# Side-chain replacements in a minibinder for an Amycolatopsis minor tail protein

A tyrosine stood out at the binding site on this minor tail protein from Amycolatopsis, its ring projecting from a strand beside a glycine-rich stretch of sheet. The starting binder was a three-helix protein of 69 residues. All structures here were modeled, so every effect on binding should be read as a prediction, not a measurement.

Target sequence, possibly a single domain of the protein: MPDTPINGLPYPALGDAPNVPADIEALATALDTKLGTAGRRAIRITSGAVDTAVKTSHFVACTASFSDPGWPYFIVMAGGIRFSKFETGWSFYIQDTGIAQVLSKVNGVVTATWPNNVQKYFTVSGVSASLTGGRTLGLTAIKDSGDPGNGGQAYSPATGFDALIVPAPG

Starting binder: SEQEEIFEVLEEAVEEVLEAIEEEELEDESFREVRQEIKQQYAEARAQGNIQLAASVLLMASFFSRSLQ

Modelled complex:
Amino acid sequence: MPDTPINGLPYPALGDAPNVPADIEALATALDTKLGTAGRRAIRITSGAVDTAVKTSHFVACTASFSDPGWPYFIVMAGGIRFSKFETGWSFYIQDTGIAQVLSKVNGVVTATWPNNVQKYFTVSGVSASLTGGRTLGLTAIKDSGDPGNGGQAYSPATGFDALIVPAPG
Amino acid sequence: SEQEEIFEVLEEAVEEVLEAIEEEELEDESFREVRQEIKQQYAEARAQGNIQLAASVLLMASFFSRSLQ
């Protein structure tokens, strides 16, 4: 997946599947010049894709970390989780795992129409407030309901996230 | 304006992504939620004139494209 030259915005190449990349490349290019700042480049971090074991309580599926950039920033986050469960309800979000601070929107699922042991795809996304310091971000699944022995699990490659650590505007 | 130019490009990109997701939805209904989230994020970015939120739409589209490979 190619990146833009100033801020490293990811976009699919022409010919990637799905075949939608031309307009995404144009968007990435237009944004790249607007997010750049002199002497400060956005930091991109990416979690690995993961499979997990079945979990019967909340868990962090995958993580990505960055060191203190030395300037204030906000975090732009997007990712997803492919997930199956047995008689449980779940919510998903990206957090700072060191302080348990939720940074993304919380995507909660009411499970009445979600069959047991069938994989379903959920998105997570968000833009944080202005922050400082280095952090570890985690894609977290929290069990909202269900008997203690019932659980869920996540599947690659559709489980993971990207984040951009963008210099805060002056 | 520069912001109008960004959102004109964003509109084209979103339409392409939504169309691609509708095609994938025929094979896997769970992509309906993905399509709805991208549409919502676009509407919020446009309403606010917010380029950071436009970057979130880009990240979501790129992650979705990567995940289907």

The tyrosine, target Y121, lay against binder F31, V34, F63 and F64. The binder's first helix met the target's helical region around L27, while its second and third helices covered the strands. Each candidate carried two replacements and was compared with the incumbent, the best design up to that point.

## Candidate 1: S56A and F63M

S56A with F63M was expected to hurt binding. In the binder's third helix, S56 had only grazed the target near V76, whereas F63 had rested on G79, G80, Y121, G160 and F161. Glycines leave a flat surface that a flexible methionine may cover less well than a ring, although the candidate had no reliable pose to confirm this.

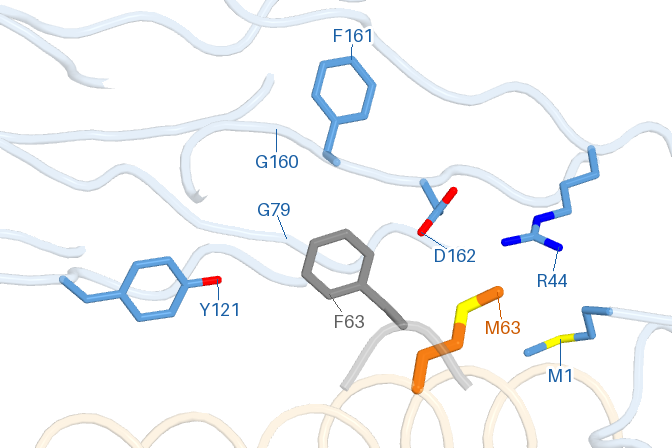
F63M near target G79, Y121 and F161, with the old side chain gray, the new one orange and target residues blue. Dashes in these pictures mark polar contacts in a single prediction; the text goes by what most predictions agree on, which may be fewer bonds.

## Candidate 2: D28W and I51S

D28W and I51S together were predicted to hurt severely. The binder's loop residue D28 had formed a salt bridge with target R82, and I51 in the third helix had touched target L35. Tryptophan removed the charge and serine the hydrophobic bulk; either might explain why no dependable complex emerged.

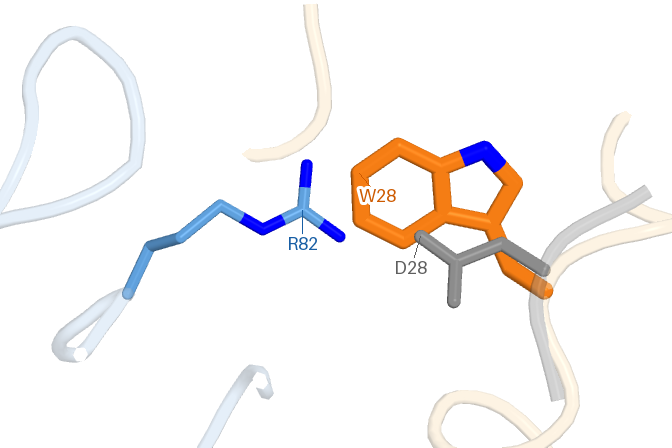
D28W beside target R82, with the variant superimposed on the earlier pose.

## Candidate 3: Q41I and L59I

A large loss was also expected from Q41I with L59I. Binder Q41, in the second helix, had hydrogen-bonded to target S125, which an isoleucine side chain cannot do. L59, in the third, had nestled among target P10, V76, M77, D162 and L164, where a differently branched residue might fit differently. The binder's placement became uncertain.

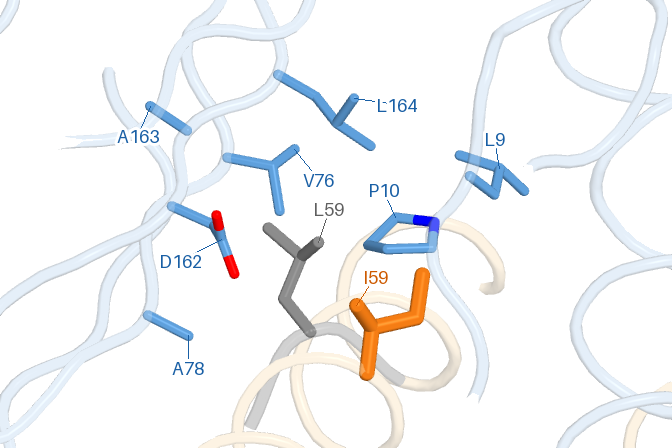
L59I near target V76, D162 and L164, superimposed on the earlier pose.

## Candidate 4: L53K and L58I

The pairing of L53K and L58I was expected to hurt. Both leucines belonged to the binder's third helix, L53 meeting target V127 and L58 meeting L9, L27, A28 and L31. Charge beside a valine or altered shape in a hydrophobic cluster could have been responsible, but the model settled on no pose.

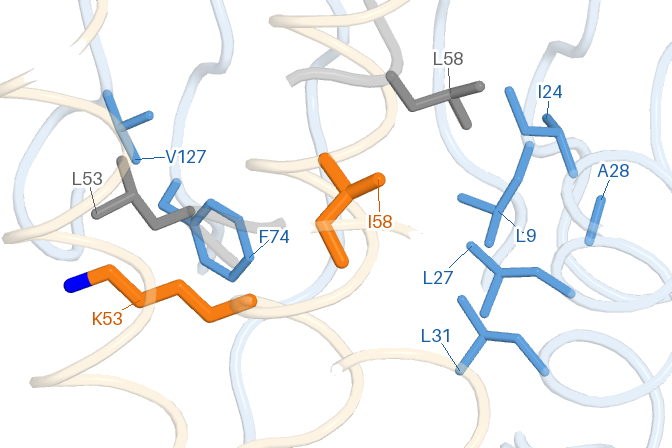
L58I and L53K with target L9, L27, L31 and V127.

## Candidate 5: S62R and S65R

Introducing S62R and S65R was predicted to hurt. Binder S62 had touched target M1 and hydrogen-bonded to the backbone of P10, while S65, a turn further along the third helix, lay against P12. Long, charged arginines may have lacked room there, and the new contacts could not be established.

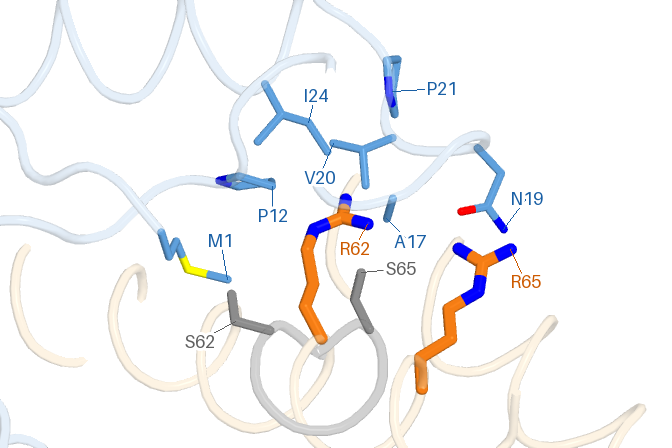
S62R and S65R near target M1, P12 and I24.

## Candidate 6: Q40R and S62F

Q40R with S62F was expected to hurt greatly. Binder Q40, in the second helix, had brushed target K105, so arginine risked repulsion. Phenylalanine at 62 added bulk and removed the hydroxyl available to target P10. Without a trustworthy pose, both explanations remained inferences.

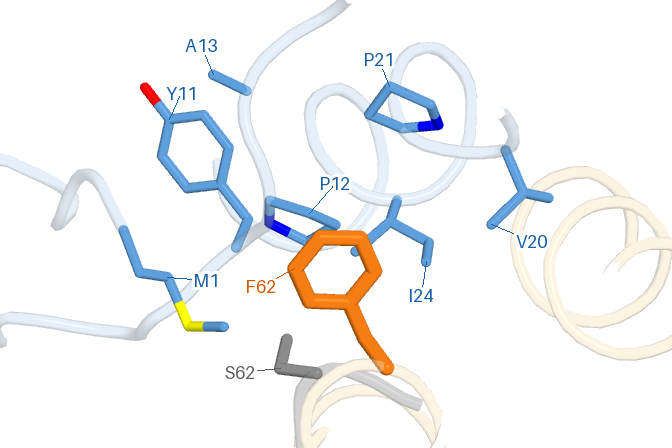
S62F near target M1, Y11 and P12, superimposed on the earlier pose.

## Candidate 7: S62Q and F63N

Predicted binding suffered heavily under S62Q and F63N, and no convincing complex formed. Glutamine, like the other replacements at binder position 62, was larger than the serine beside target P10. Asparagine at 63 offered a short polar group where a ring had covered the target's glycines.

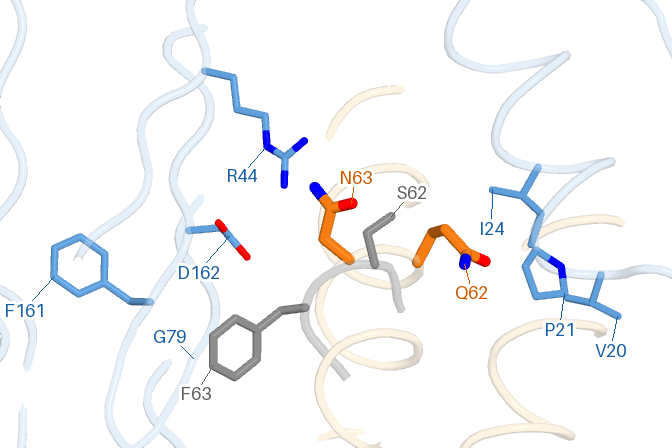
F63N and S62Q near target I24, G79 and F161.

## Candidate 8: E44D and L59V

E44D with L59V was expected to make little difference. In the binder's second helix, the shorter D44 lost the salt bridge to target K105, and V59 retained only L164 of the leucine's partners. The binder adopted a different pose, so this did not show that the old contacts were dispensable in the original one. The starting design remained the incumbent.

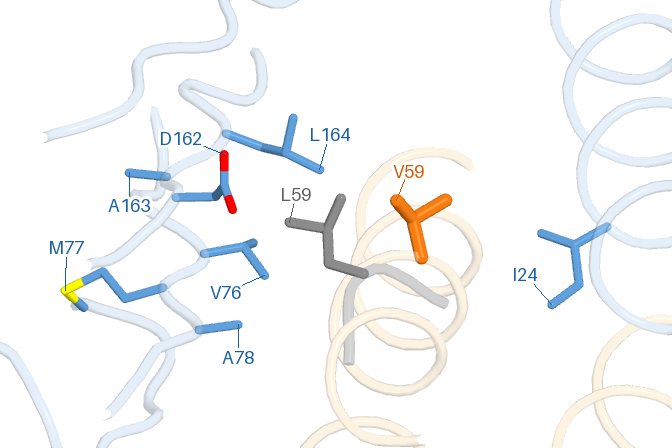
L59V near target V76, D162 and L164.

## Candidate 9: L58Q and F63H

L58Q combined with F63H was predicted to hurt badly. Glutamine put an amide where binder L58 had met the target's leucines, and histidine offered target G79 and F161 a smaller, more polar ring. Reduced hydrophobic burial was a plausible cause, though the pose was unresolved.

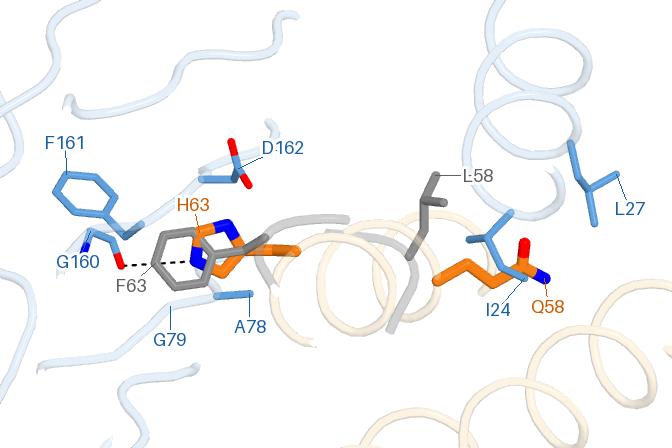
F63H and L58Q with target L27, G79 and F161.

## Candidate 10: E37D and L68V

Neither help nor harm was expected from E37D with L68V. In the binder's second helix, D37 traded a salt bridge with target K105 for simple contact and a hydrogen bond to S125. V68, ending the third helix, reached target Y121, whereas leucine had lacked a steady partner. The pose shifted, and gains on the strands may have balanced the first helix's losses at target D23 and A26. The incumbent stayed.

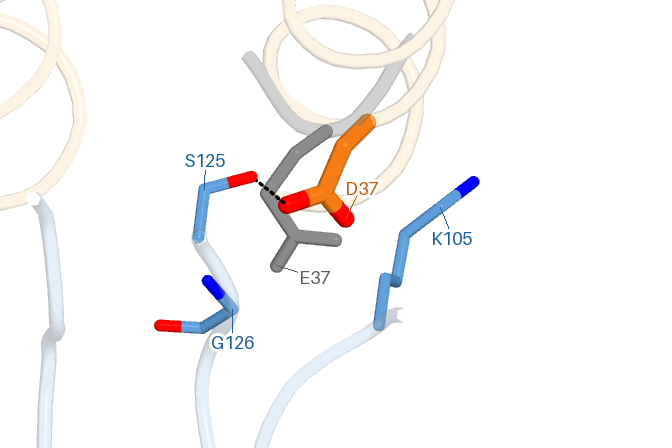
E37D near target K105 and S125, with the old binder superimposed on the new pose.

## Candidate 11: E16Q and F31M

E16Q and F31M were expected to help greatly. Binder E16, in the first helix, had pressed against the like-charged target D23; neutral Q16 only skimmed P12, P18 and D23. In the second helix, M31 kept the contact that phenylalanine had made with target Y121.

As the pose shifted, binder E12 also moved away from D23, E33 formed a salt bridge with target K120, and E2 and E5 reached N7, while E37 lost its bridge to K105. Relief of repulsion was a reasonable explanation, but neither replacement was tested alone. This candidate became the incumbent.

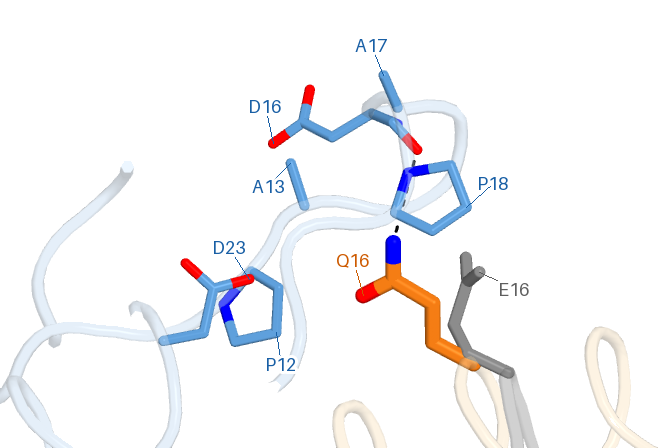
E16Q near target P12, P18 and D23, with the old binder superimposed on the new pose.

## Candidate 12: V9I and A55G

Against the new incumbent, V9I with A55G was expected to hurt severely. Binder V9, in the first helix, had fitted against target Y11 and L27, and A55 had lightly touched V76. Isoleucine might have crowded its site, or glycine loosened the third helix. No reliable pose was found, and the old contacts alone did not explain so large an effect.

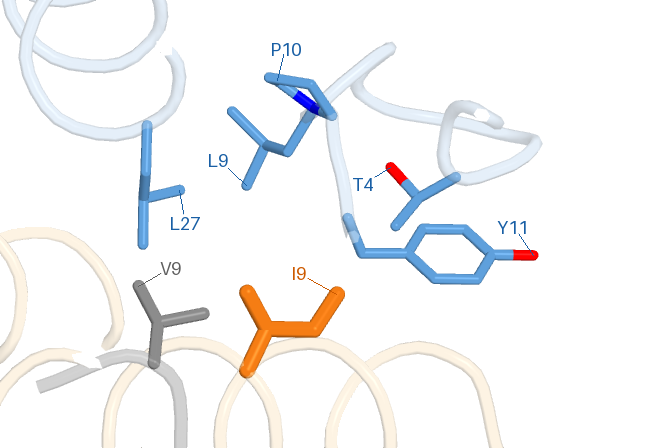
V9I near target Y11 and L27.

## Candidate 13: Q41E and S56L

Q41E with S56L was predicted to hurt. Binder E41 exchanged the hydrogen bond to target S125 for a salt bridge with K105, and L56 lay firmly against V76, G126 and V127, which serine had only grazed. Elsewhere, some contacts formed and others broke, including binder E5 with target N7 and Q52 with V127. The locally attractive contacts gave no clear reason for the decline.

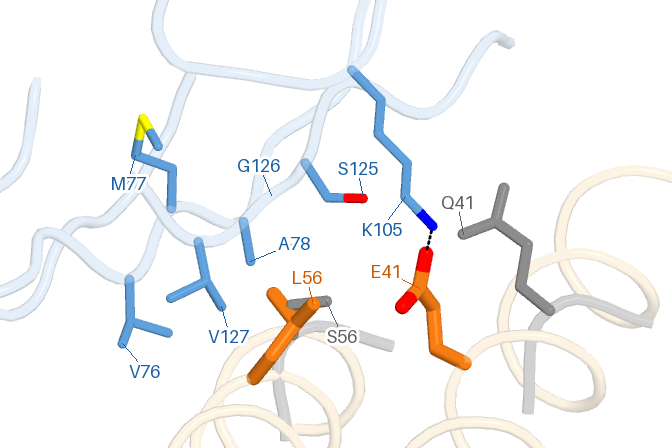
S56L and Q41E with target V76, K105, S125 and V127.

## Candidate 14: Q41A and S56E

The predictions had Q41A and S56E hurting considerably more. Alanine at binder position 41 could not bond to target S125, while glutamate at 56 risked burying a charge against V76 and V127. The complex could not be placed with confidence.

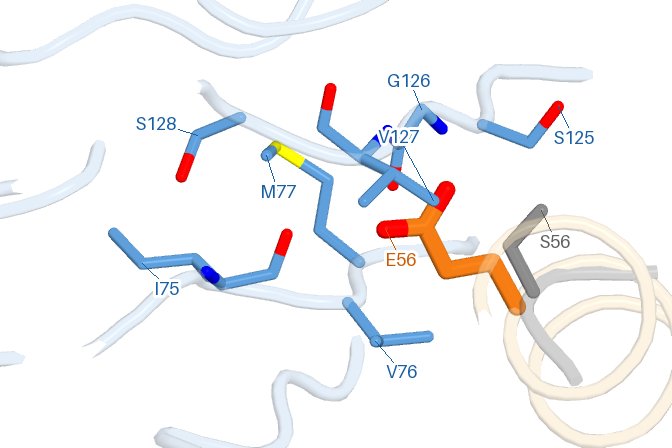
S56E near target V76, S125 and V127, superimposed on the earlier pose.

## Candidate 15: S30L and L58Q

S30L with L58Q was expected to do great harm. Binder S30, in the second helix, had touched target K120 and hydrogen-bonded to the backbone of Y121; L58 had by then settled against I24. Leucine lacked the hydroxyl and glutamine the hydrophobic tip, and either loss could have left the pose undefined.

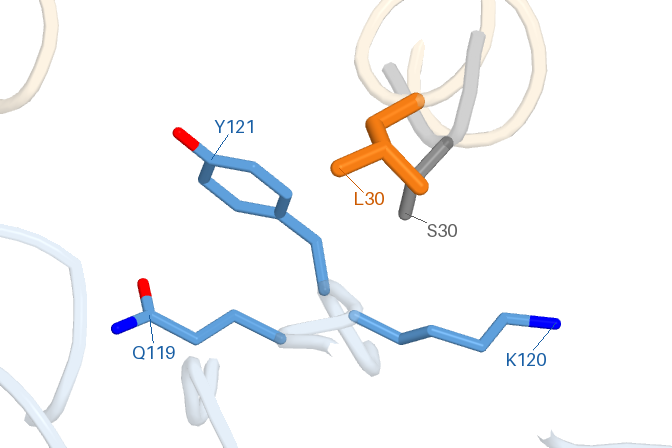
S30L beside target Q119, K120 and Y121.

## Candidate 16: A20E and M60K

A20E with M60K was expected to help. Position 20, in the binder's first helix, had no steady target contact before or after. In the third helix, K60 preserved methionine's contact with target T123 and added hydrogen bonds to T123 and S125. Lysine's long stem and polar tip seemed suited to these residues, although a contribution from E20 could not be excluded. The pose shifted, releasing target N7 and V20, and the candidate became the incumbent.

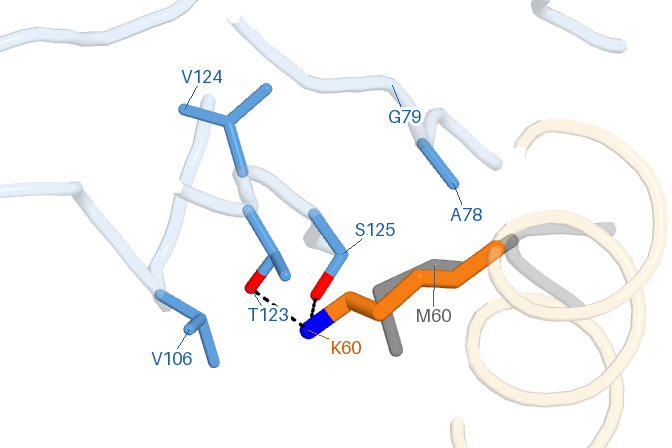
M60K near target T123 and S125.

## The resulting design

The best design overall carried E16Q, F31M, A20E and M60K. Its modeled interface was confident, and it was predicted to bind far better than the starting design.

Final binder: SEQEEIFEVLEEAVEQVLEEIEEEELEDESMREVRQEIKQQYAEARAQGNIQLAASVLLKASFFSRSLQ

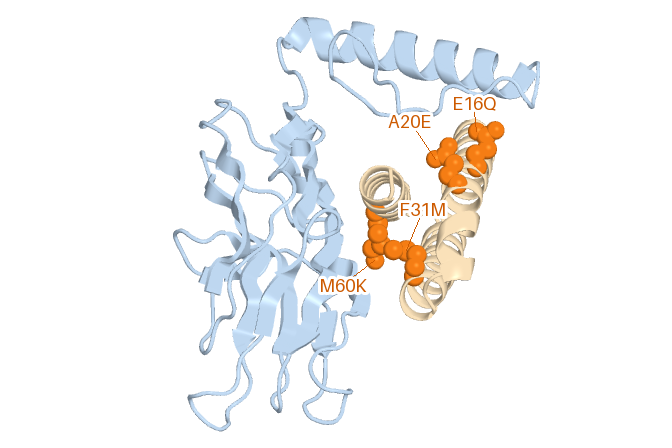
The final complex, with the target pale blue, the binder pale orange and side chains differing from the start as orange spheres.

## What the target favored

The predictions favored hydrophobic cover over the target's strands: binder F63 and F64 at the glycine-rich surface, L59 against V76 to A78, and M31 and V34 on Y121. Binder I6 and V9 supplied aliphatic contacts to target L27 and I24. Polar partners surrounded this core, with binder D28, E33 and R66 pairing with target R82, K120 and D162, respectively. S30 bonded to the target's Y121 backbone, K60 to T123 and S125, and E37 to T123.

The models also favored a neutral residue at binder position 16, near target D23. They argued against enlarging binder S56 or S62, replacing F63 with methionine or a polar residue, and making L58 polar. Because every replacement came with a partner, these preferences remained inferences from pairs.